A binding site that mixes exposed hydrophobic side chains with charged and polar ones poses a double problem: a partner must cover the former while compensating the latter for the water they lose. The site considered here, on a YCII-related domain-containing protein from Staphylococcus, is of this kind, and the binder is a nanobody of 119 residues. All structures and binding effects described below are computed rather than measured.

The target sequence is: MTNYYIVKFVHTDLLGWQEHLEAHVKYLYQLTTKGYLAISGPIENEDEQRKEAYLILKADNEQKLQTLLENDPYWYEGLVAEYTVEEWKPMFGDLNNLTINRPF

The starting design is: EVQLVESGGGVVQPGGSLRLSCAASGFTDNIFFWYWYRQAAGIERELIASILKIGFTNYVDSVKGRFTISRDNSENTMYLQMNSLRAEDTGLYYCATGTLESDKPPDVWGQGTLVTVSS

Predicted starting complex, target first:
Amino acid sequence: MTNYYIVKFVHTDLLGWQEHLEAHVKYLYQLTTKGYLAISGPIENEDEQRKEAYLILKADNEQKLQTLLENDPYWYEGLVAEYTVEEWKPMFGDLNNLTINRPF
Amino acid sequence: EVQLVESGGGVVQPGGSLRLSCAASGFTDNIFFWYWYRQAAGIERELIASILKIGFTNYVDSVKGRFTISRDNSENTMYLQMNSLRAEDTGLYYCATGTLESDKPPDVWGQGTLVTVSS
């Protein structure tokens, strides 16, 4: 059984965020190819002291979800200043036509 | 076997503008990370701007609002528009790239193009 979760990360250590951006992007690619990441992206905001992003993740349960979050370089390097998780039931939309960064 | 060639460097007065280009050739389909680095005399190379394959840009504070990184996907070319140049922007500017399979991007570097800001 697969559940969907809307996860928000907030980062306030922006030098650390920059330092680990590539590792984080590589992790998101791995999650995509393994079927765990449906979509993600940054939230545009005017506060230059924070970076925020949503991740829509698929996992069988909250324990698996927590494992996926903890393996993120941003998480284990201590760069997630705040986060939220909400279980979500996707019902409408079409993600297949989005122009986004894709693995090949 | 990816090769990067920078161009557009030169001498400019403070307050002036330059546009740098980085043309990629070879096996470019796997390039995912694109970077501009800068090296002033006596200092290590420092990342100043980056862009992913499609969008998502990042800048260090010292260039935000003055420099703009962009890419033309159809030409495998990255640009750096540099406005409001200052003496401290003087240095050797490097294009660099990496792939999602890279251990520690960037993997490939250009030879650099010199930017001199002086009155």
């Amino acid at each position: 059984m697969t559940n969907y979760y809307i996860v928000k990360f907030v980062h306030t250590d922006l030098l650390g965020w920059q330092e680990h951006l590539e590792a984080h992007v590589k992790y998101l690619y791995q999650l995509t190819t393994k079927g765990y990441l449906a979509i993600s992206g940054p939230i545009e905001n005017e506060d230059e002291q924070r970076k925020e992003a949503y991740l829509i993740l698929k996992a069988d349960n909250e324990q698996k979800l927590q494992t996926l979050l903890e393996n993120d370089p941003y998480w284990y390097e201590g760069l997630v200043a705040e986060y939220t998780v909400e279980e979500w039931k996707p019902m409408f939309g079409d993600l297949n036509n989005l122009t986004i960064n894709r693995p090949f | 076997e990816v090769q990067l060639v920078e161009s557009g460097g030169g001498v400019v007065q403070p307050g002036g503008s330059l546009r740098l280009s980085c043309a990629a050739s070879g096996f470019t389909d796997n390039i995912f990370f694109w970077y501009w680095y800068r090296q002033a005399a006596g200092i290590e190379r420092e990342l100043i701007a980056s862009i992913l394959k499609i969008g998502f840009t990042n800048y260090v504070d010292s260039v935000k609002g003055r420099f703009t990184i962009s890419r033309d996907n159809s030409e495998n070319t990255m640009y750096l528009q540099m406005n409001s140049l200052r003496a401290e922007d003087t240095g050797l500017y490097y294009c660099a790239t990496g792939t999602l399979e890279s251990d520690k991007p960037p993997d490939v570097w250009g030879q650099g193009t010199l930017v001199t800001v002086s009155s």

Numbering runs sequentially along each chain and follows no antibody scheme. In the starting model, the binder's CDR1 lays F32 and F33 over V25 of a target helix, while its Y35 hydrogen-bonds to target E22. From CDR2, F56 and N58 meet the target around W17, and L52 and I54 reach its C-terminal loop near N101. CDR3 runs past target K26 and Y29. This design is the current lead at the outset.

In the first trial, the N30->M/L100->Y variant is set against the current lead, and its predicted binding is inferior. Binder N30 only grazes target F104, whereas binder L100 rests against target K26 and Y29. The variant cannot be placed reliably, so its new contacts are unknown. A rigid tyrosine may fit poorly where leucine sits, but its effect cannot be separated from that of the methionine.

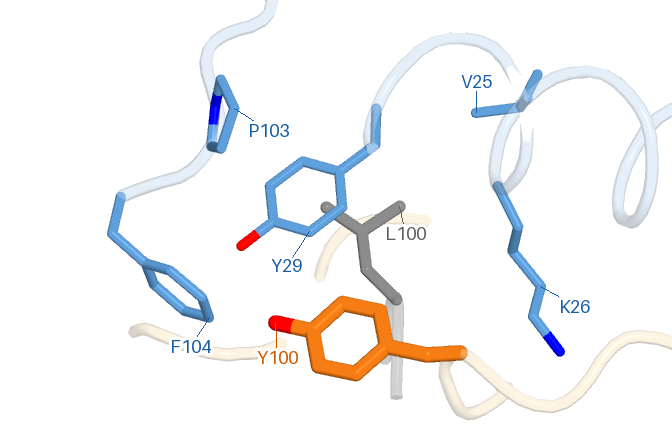
L100->Y is overlaid on the earlier pose, with the old side chain in gray, the new one in orange and target residues including K26, Y29 and F104 in blue. Throughout, dashed lines are the polar contacts of just the one model drawn; only those that persist from model to model count as bonds in the text.

Predicted affinity after F33->Y is reduced. Binder F33 lies across the target helix, touching E22, V25 and K26, and the tyrosine variant has no well-defined binding mode. Since the mutation adds only a hydroxyl, a plausible inference is that the tip of the ring has little spare room, or no partner for a buried polar group.

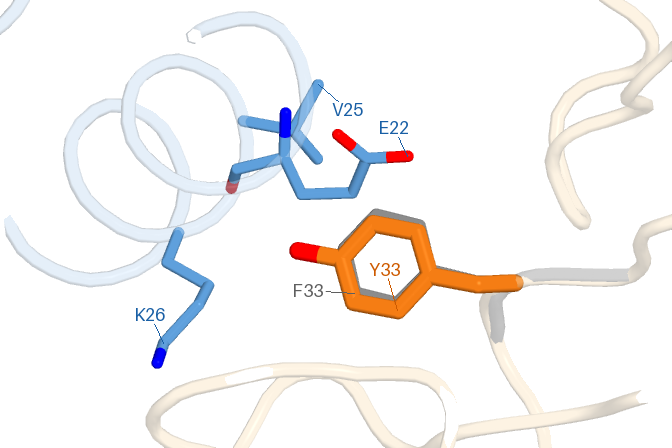
F33->Y is overlaid on the earlier pose beside target E22, V25 and K26.

The mutation I54->L is expected to weaken the complex. In CDR2, I54 touches target T99 and makes a backbone hydrogen bond to target N101; with leucine, the model settles on no dependable arrangement. The side chains are isomers, so the position of the branch, and perhaps its influence on the loop, is a likelier cause than hydrophobicity.

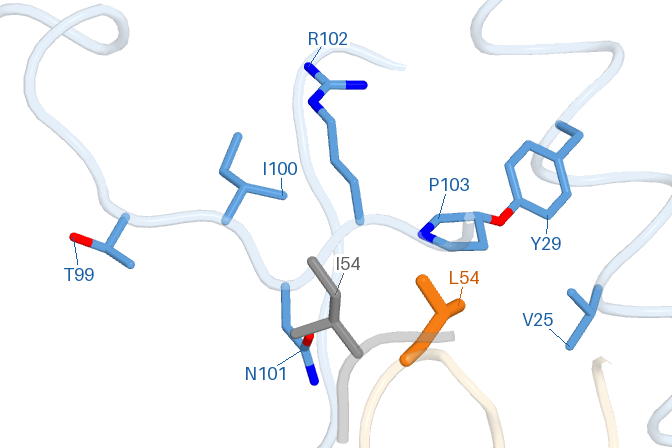
I54->L is shown with target residues including T99, I100 and N101.

Assessed in the model, T57->K is detrimental. Binder T57, also in CDR2, has no persistent contact with the target, and the placement of the variant is uncertain. The contacts therefore leave this result unexplained, although they caution against assuming that a residue which does not touch the target is free to vary.

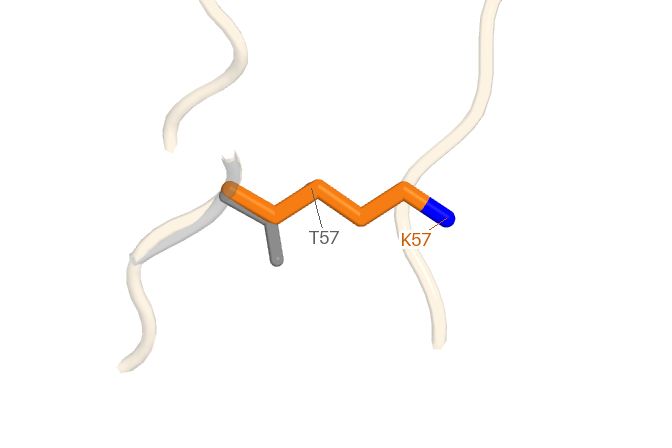
T57->K is overlaid on the earlier pose, with no target residue near enough to be drawn.

The N58->T variant, modelled in complex with the target, appears to be a stronger binder. Like the asparagine before it, binder T58 sits against target W17 and Q18, but it also hydrogen-bonds to Q18. Threonine carries a methyl and a hydroxyl close to the backbone, which probably suits a spot where an aromatic ring adjoins an amide. This variant becomes the current lead.

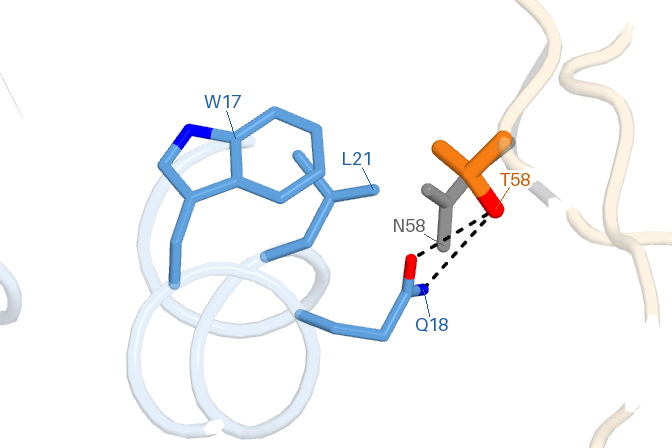
N58->T is shown with target W17, Q18 and L21.

Set against this new lead, F32->S is far inferior in predicted binding. In the lead, the ring of binder F32 touches V25 and Y29 on the target helix and N101 on its terminal loop. Serine is too short to span these elements and offers little nonpolar surface, which may be why no credible complex emerges.

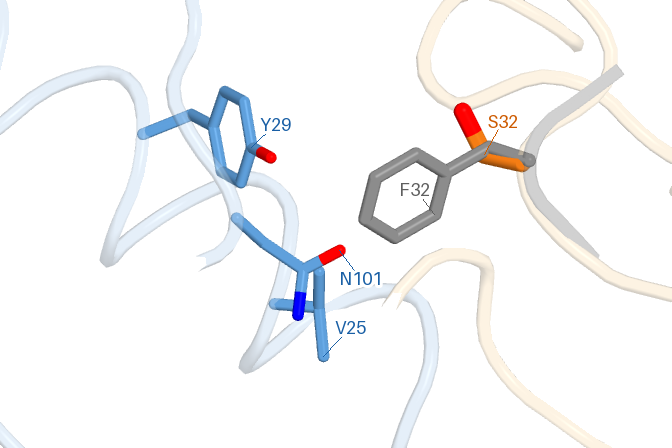
F32->S is overlaid on the earlier pose near target V25, Y29 and N101.

After F56->Y/L100->I, computed affinity is reduced. Binder F56 occupies a hydrophobic patch formed by target W17, L21 and P42, while binder L100 leans on target Y29. Neither replacement can be located with confidence. A hydroxyl may be unwelcome in the patch, or isoleucine may meet Y29 less well, and the paired mutations do not distinguish these possibilities.

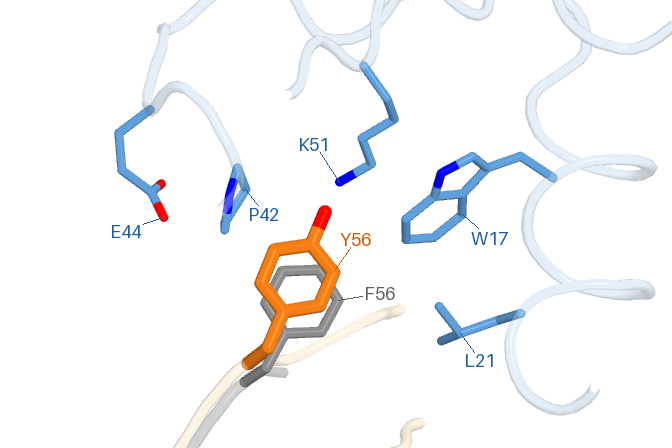
F56->Y is shown with target residues including W17, L21 and P42.

The pair F32->W/Y35->D is expected to weaken the complex. In the lead, binder F32 contacts target V25, Y29 and N101, and binder Y35 touches and hydrogen-bonds to target E22. The variant docks differently, with W32 against target Y27 and N71, and D35 in a salt bridge with target K34. Aspartate might be repelled by E22 in the original orientation, and tryptophan might be too bulky. In either case, a new salt bridge in a different pose is no evidence of improvement.

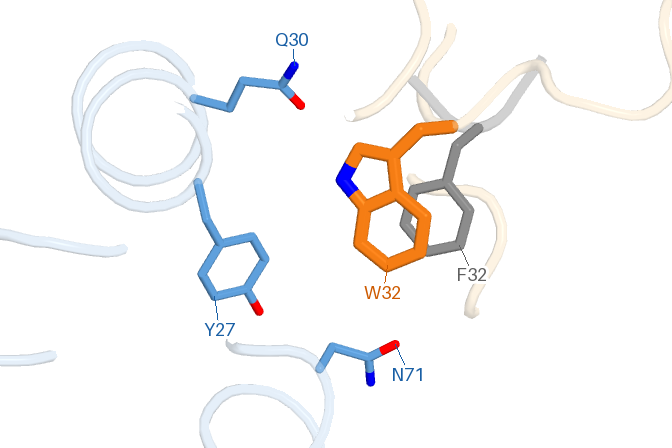
F32->W is shown near target Y27, Q30 and N71, with the old binder overlaid on the new pose.

The computed verdict on F32->N/L100->V is that it is strongly detrimental. It removes the binder ring that contacts target V25, Y29 and N101, and shortens the leucine that also meets Y29. No reliable pose results. Loss of nonpolar cover around Y29 would agree with the serine result at position 32, although neither mutation is tested alone.

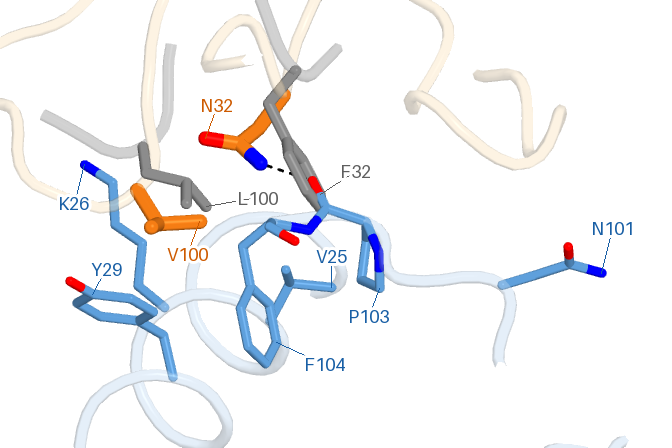
F32->N/L100->V is shown with target residues including V25, Y29 and N101.

Modelled with the target, the K53->R/G98->S variant appears to bind more strongly. In CDR2, K53 scarcely reaches target N101, whereas R53 makes a backbone hydrogen bond to N101 and also bonds to the backbone of target R102. In CDR3, S98 supplies a hydrogen bond to target E22 where glycine has no stable contact. Elsewhere, binder F33 gains packing against target K26, while binder Y35 and T58 lose theirs against target E22 and Q18, respectively. The added polar interactions plausibly account for the gain, but neither mutation can be credited separately. Both pass into the current lead.

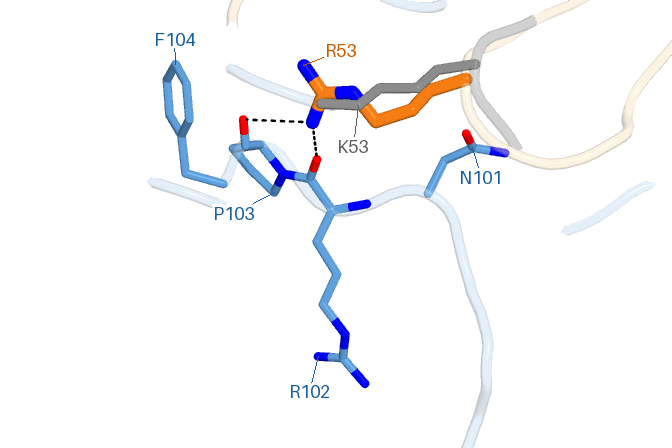
K53->R is shown with target N101, R102, P103 and F104.

When R53->E is compared with that lead, its predicted binding is far inferior. The binder's arginine is hydrogen-bonded to target N101 and R102, while the glutamate variant yields no trustworthy pose. An acid might seem a natural partner for R102, but glutamate is shorter and its side chain cannot donate a hydrogen bond to a backbone carbonyl. Reach and donor chemistry may matter more here than complementary charge.

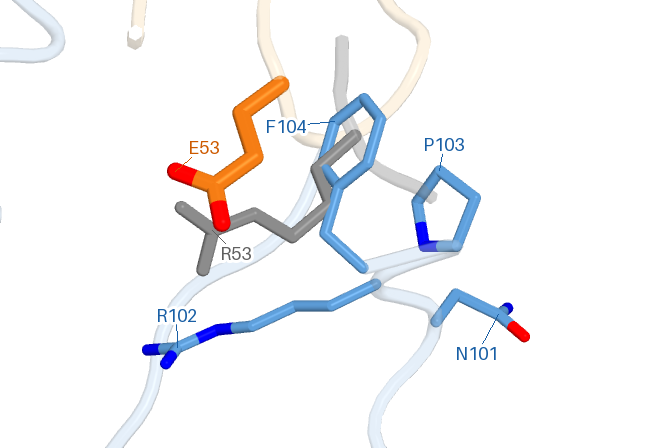
R53->E is shown beside target residues N101 to F104.

Predicted affinity after T58->Q is greatly reduced. Binder T58 touches target W17 and hydrogen-bonds to target Q18, and no contacts can be assigned securely to its replacement. Glutamine can also form hydrogen bonds, but it is longer and more flexible. Together with the earlier asparagine, it suggests that the compact shape of threonine counts for more than polarity alone.

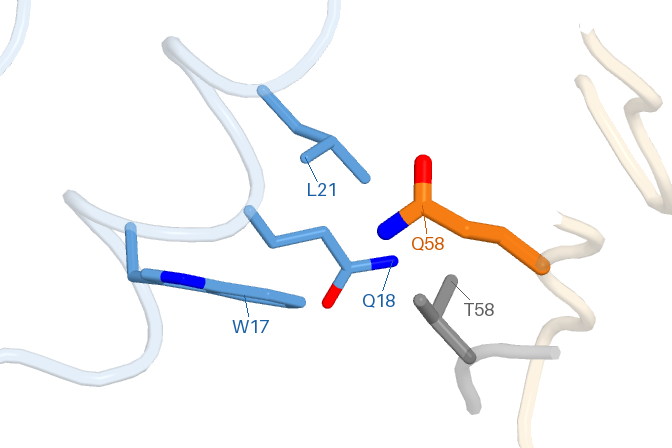
T58->Q is shown with target W17, Q18 and L21.

The mutation I54->T is expected to strengthen the complex. Binder I54 lies along target T99, I100 and N101, with a backbone hydrogen bond to the last, whereas T54 merely brushes target N101 and R102. Binder R53 also loses its hydrogen bonds to this loop, and binder F32 leaves N101. In exchange, binder F32 and L100 both engage target F104, and binder E101 hydrogen-bonds to target Y29. The benefit thus seems indirect: a smaller, more polar residue may let the target loop resettle with F104 against the binder. T54 is carried forward in the current lead.

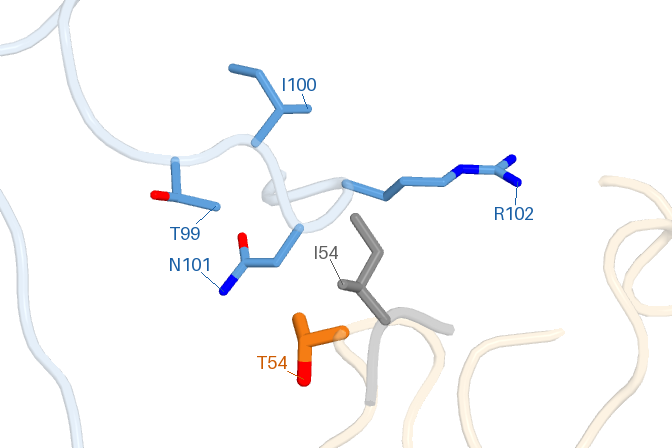
I54->T is shown with target T99, I100, N101 and R102.

Against the updated lead, T58->N/T99->S is far inferior in computed binding. Binder N58 keeps the contact with target W17 but lacks the hydrogen bond to Q18. Binder residue 99, in CDR3, only skims target E22 and K26 in either form. The bond from binder E101 to target Y29 disappears, although binder L52 and L100 gain contact with target V25 and K26, respectively. The earlier single mutation at position 58 implicates the return to asparagine, but the serine may contribute to the size of the loss.

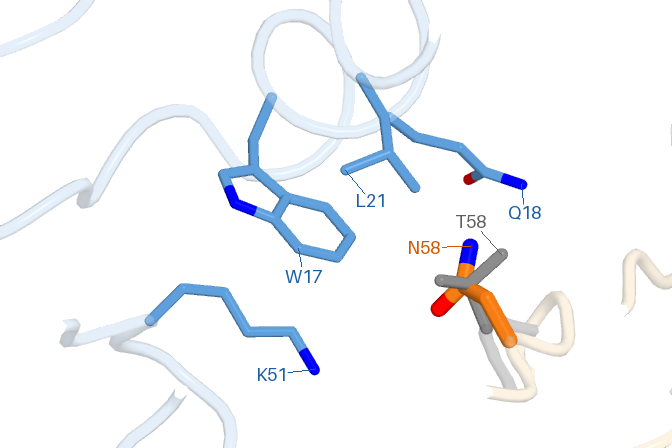
T58->N is shown with target W17, Q18, L21 and K51.

Evaluated in the model, F56->S is strongly detrimental. The binder's phenyl ring covers target W17, L21 and P42, and without it no convincing pose is found. A small hydroxyl-bearing side chain presumably leaves this hydrophobic patch unfilled. Because the mutation is made alone, the predicted loss can be assigned to position 56.

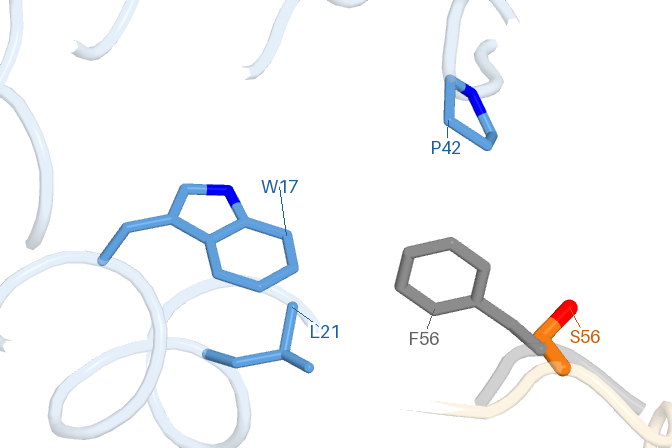
F56->S is overlaid on the earlier pose beside target W17, L21 and P42.

The F56->Y/S98->G variant, modelled in the complex, appears to be a much weaker binder. Its Y56 retains target W17 and P42 but loses L21, and G98 gives up the hydrogen bond to target E22. Hydrogen bonds from binder E101 to target Y29 and from binder S102 to target K26 also go, while binder Y35 and L100 gain packing against E22 and K26, respectively. Tyrosine at 56 again accompanies a loss, yet it is never isolated, and removal of the serine could equally be responsible.

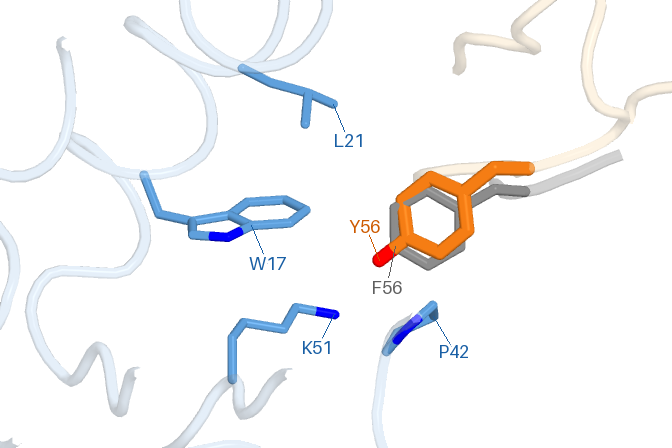
F56->Y is shown with target W17, L21, P42 and K51.

The best design overall carries K53->R/I54->T/N58->T/G98->S. It is predicted to bind far better than the starting design, although its modelled interface is only moderately certain.

Its sequence is: EVQLVESGGGVVQPGGSLRLSCAASGFTDNIFFWYWYRQAAGIERELIASILRTGFTTYVDSVKGRFTISRDNSENTMYLQMNSLRAEDTGLYYCATSTLESDKPPDVWGQGTLVTVSS

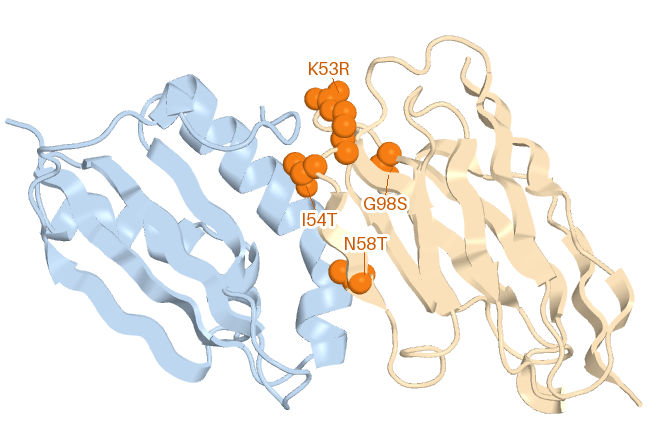
The whole final complex is shown with the target in pale blue, the binder in pale orange and the side chains that differ from the start as orange spheres.

For this target, the predictions favor a hydrophobic core built from binder phenylalanines: F56 on target W17, L21 and P42, F33 on target E22, V25 and K26, and F32 on target V25 and F104. Binder L100 extends this cover to target Y29 and F104. Around the core, they favor well-placed hydrogen bonding, with a compact threonine at binder position 58 for target Q18, hydroxyls at 35 and 98 for target E22, and binder E101 and S102 for target Y29 and K26. Beside the target's terminal loop, binder position 54 does best with a small polar threonine, and position 53 fares far better with arginine than with glutamate, despite the like charge of target R102 nearby.

The predictions disfavor small polar replacements for the rings at binder positions 32 and 56, an added hydroxyl at 33 and possibly at 56, leucine at 54, lysine at 57, an amide side chain at 58 and an acid at 53.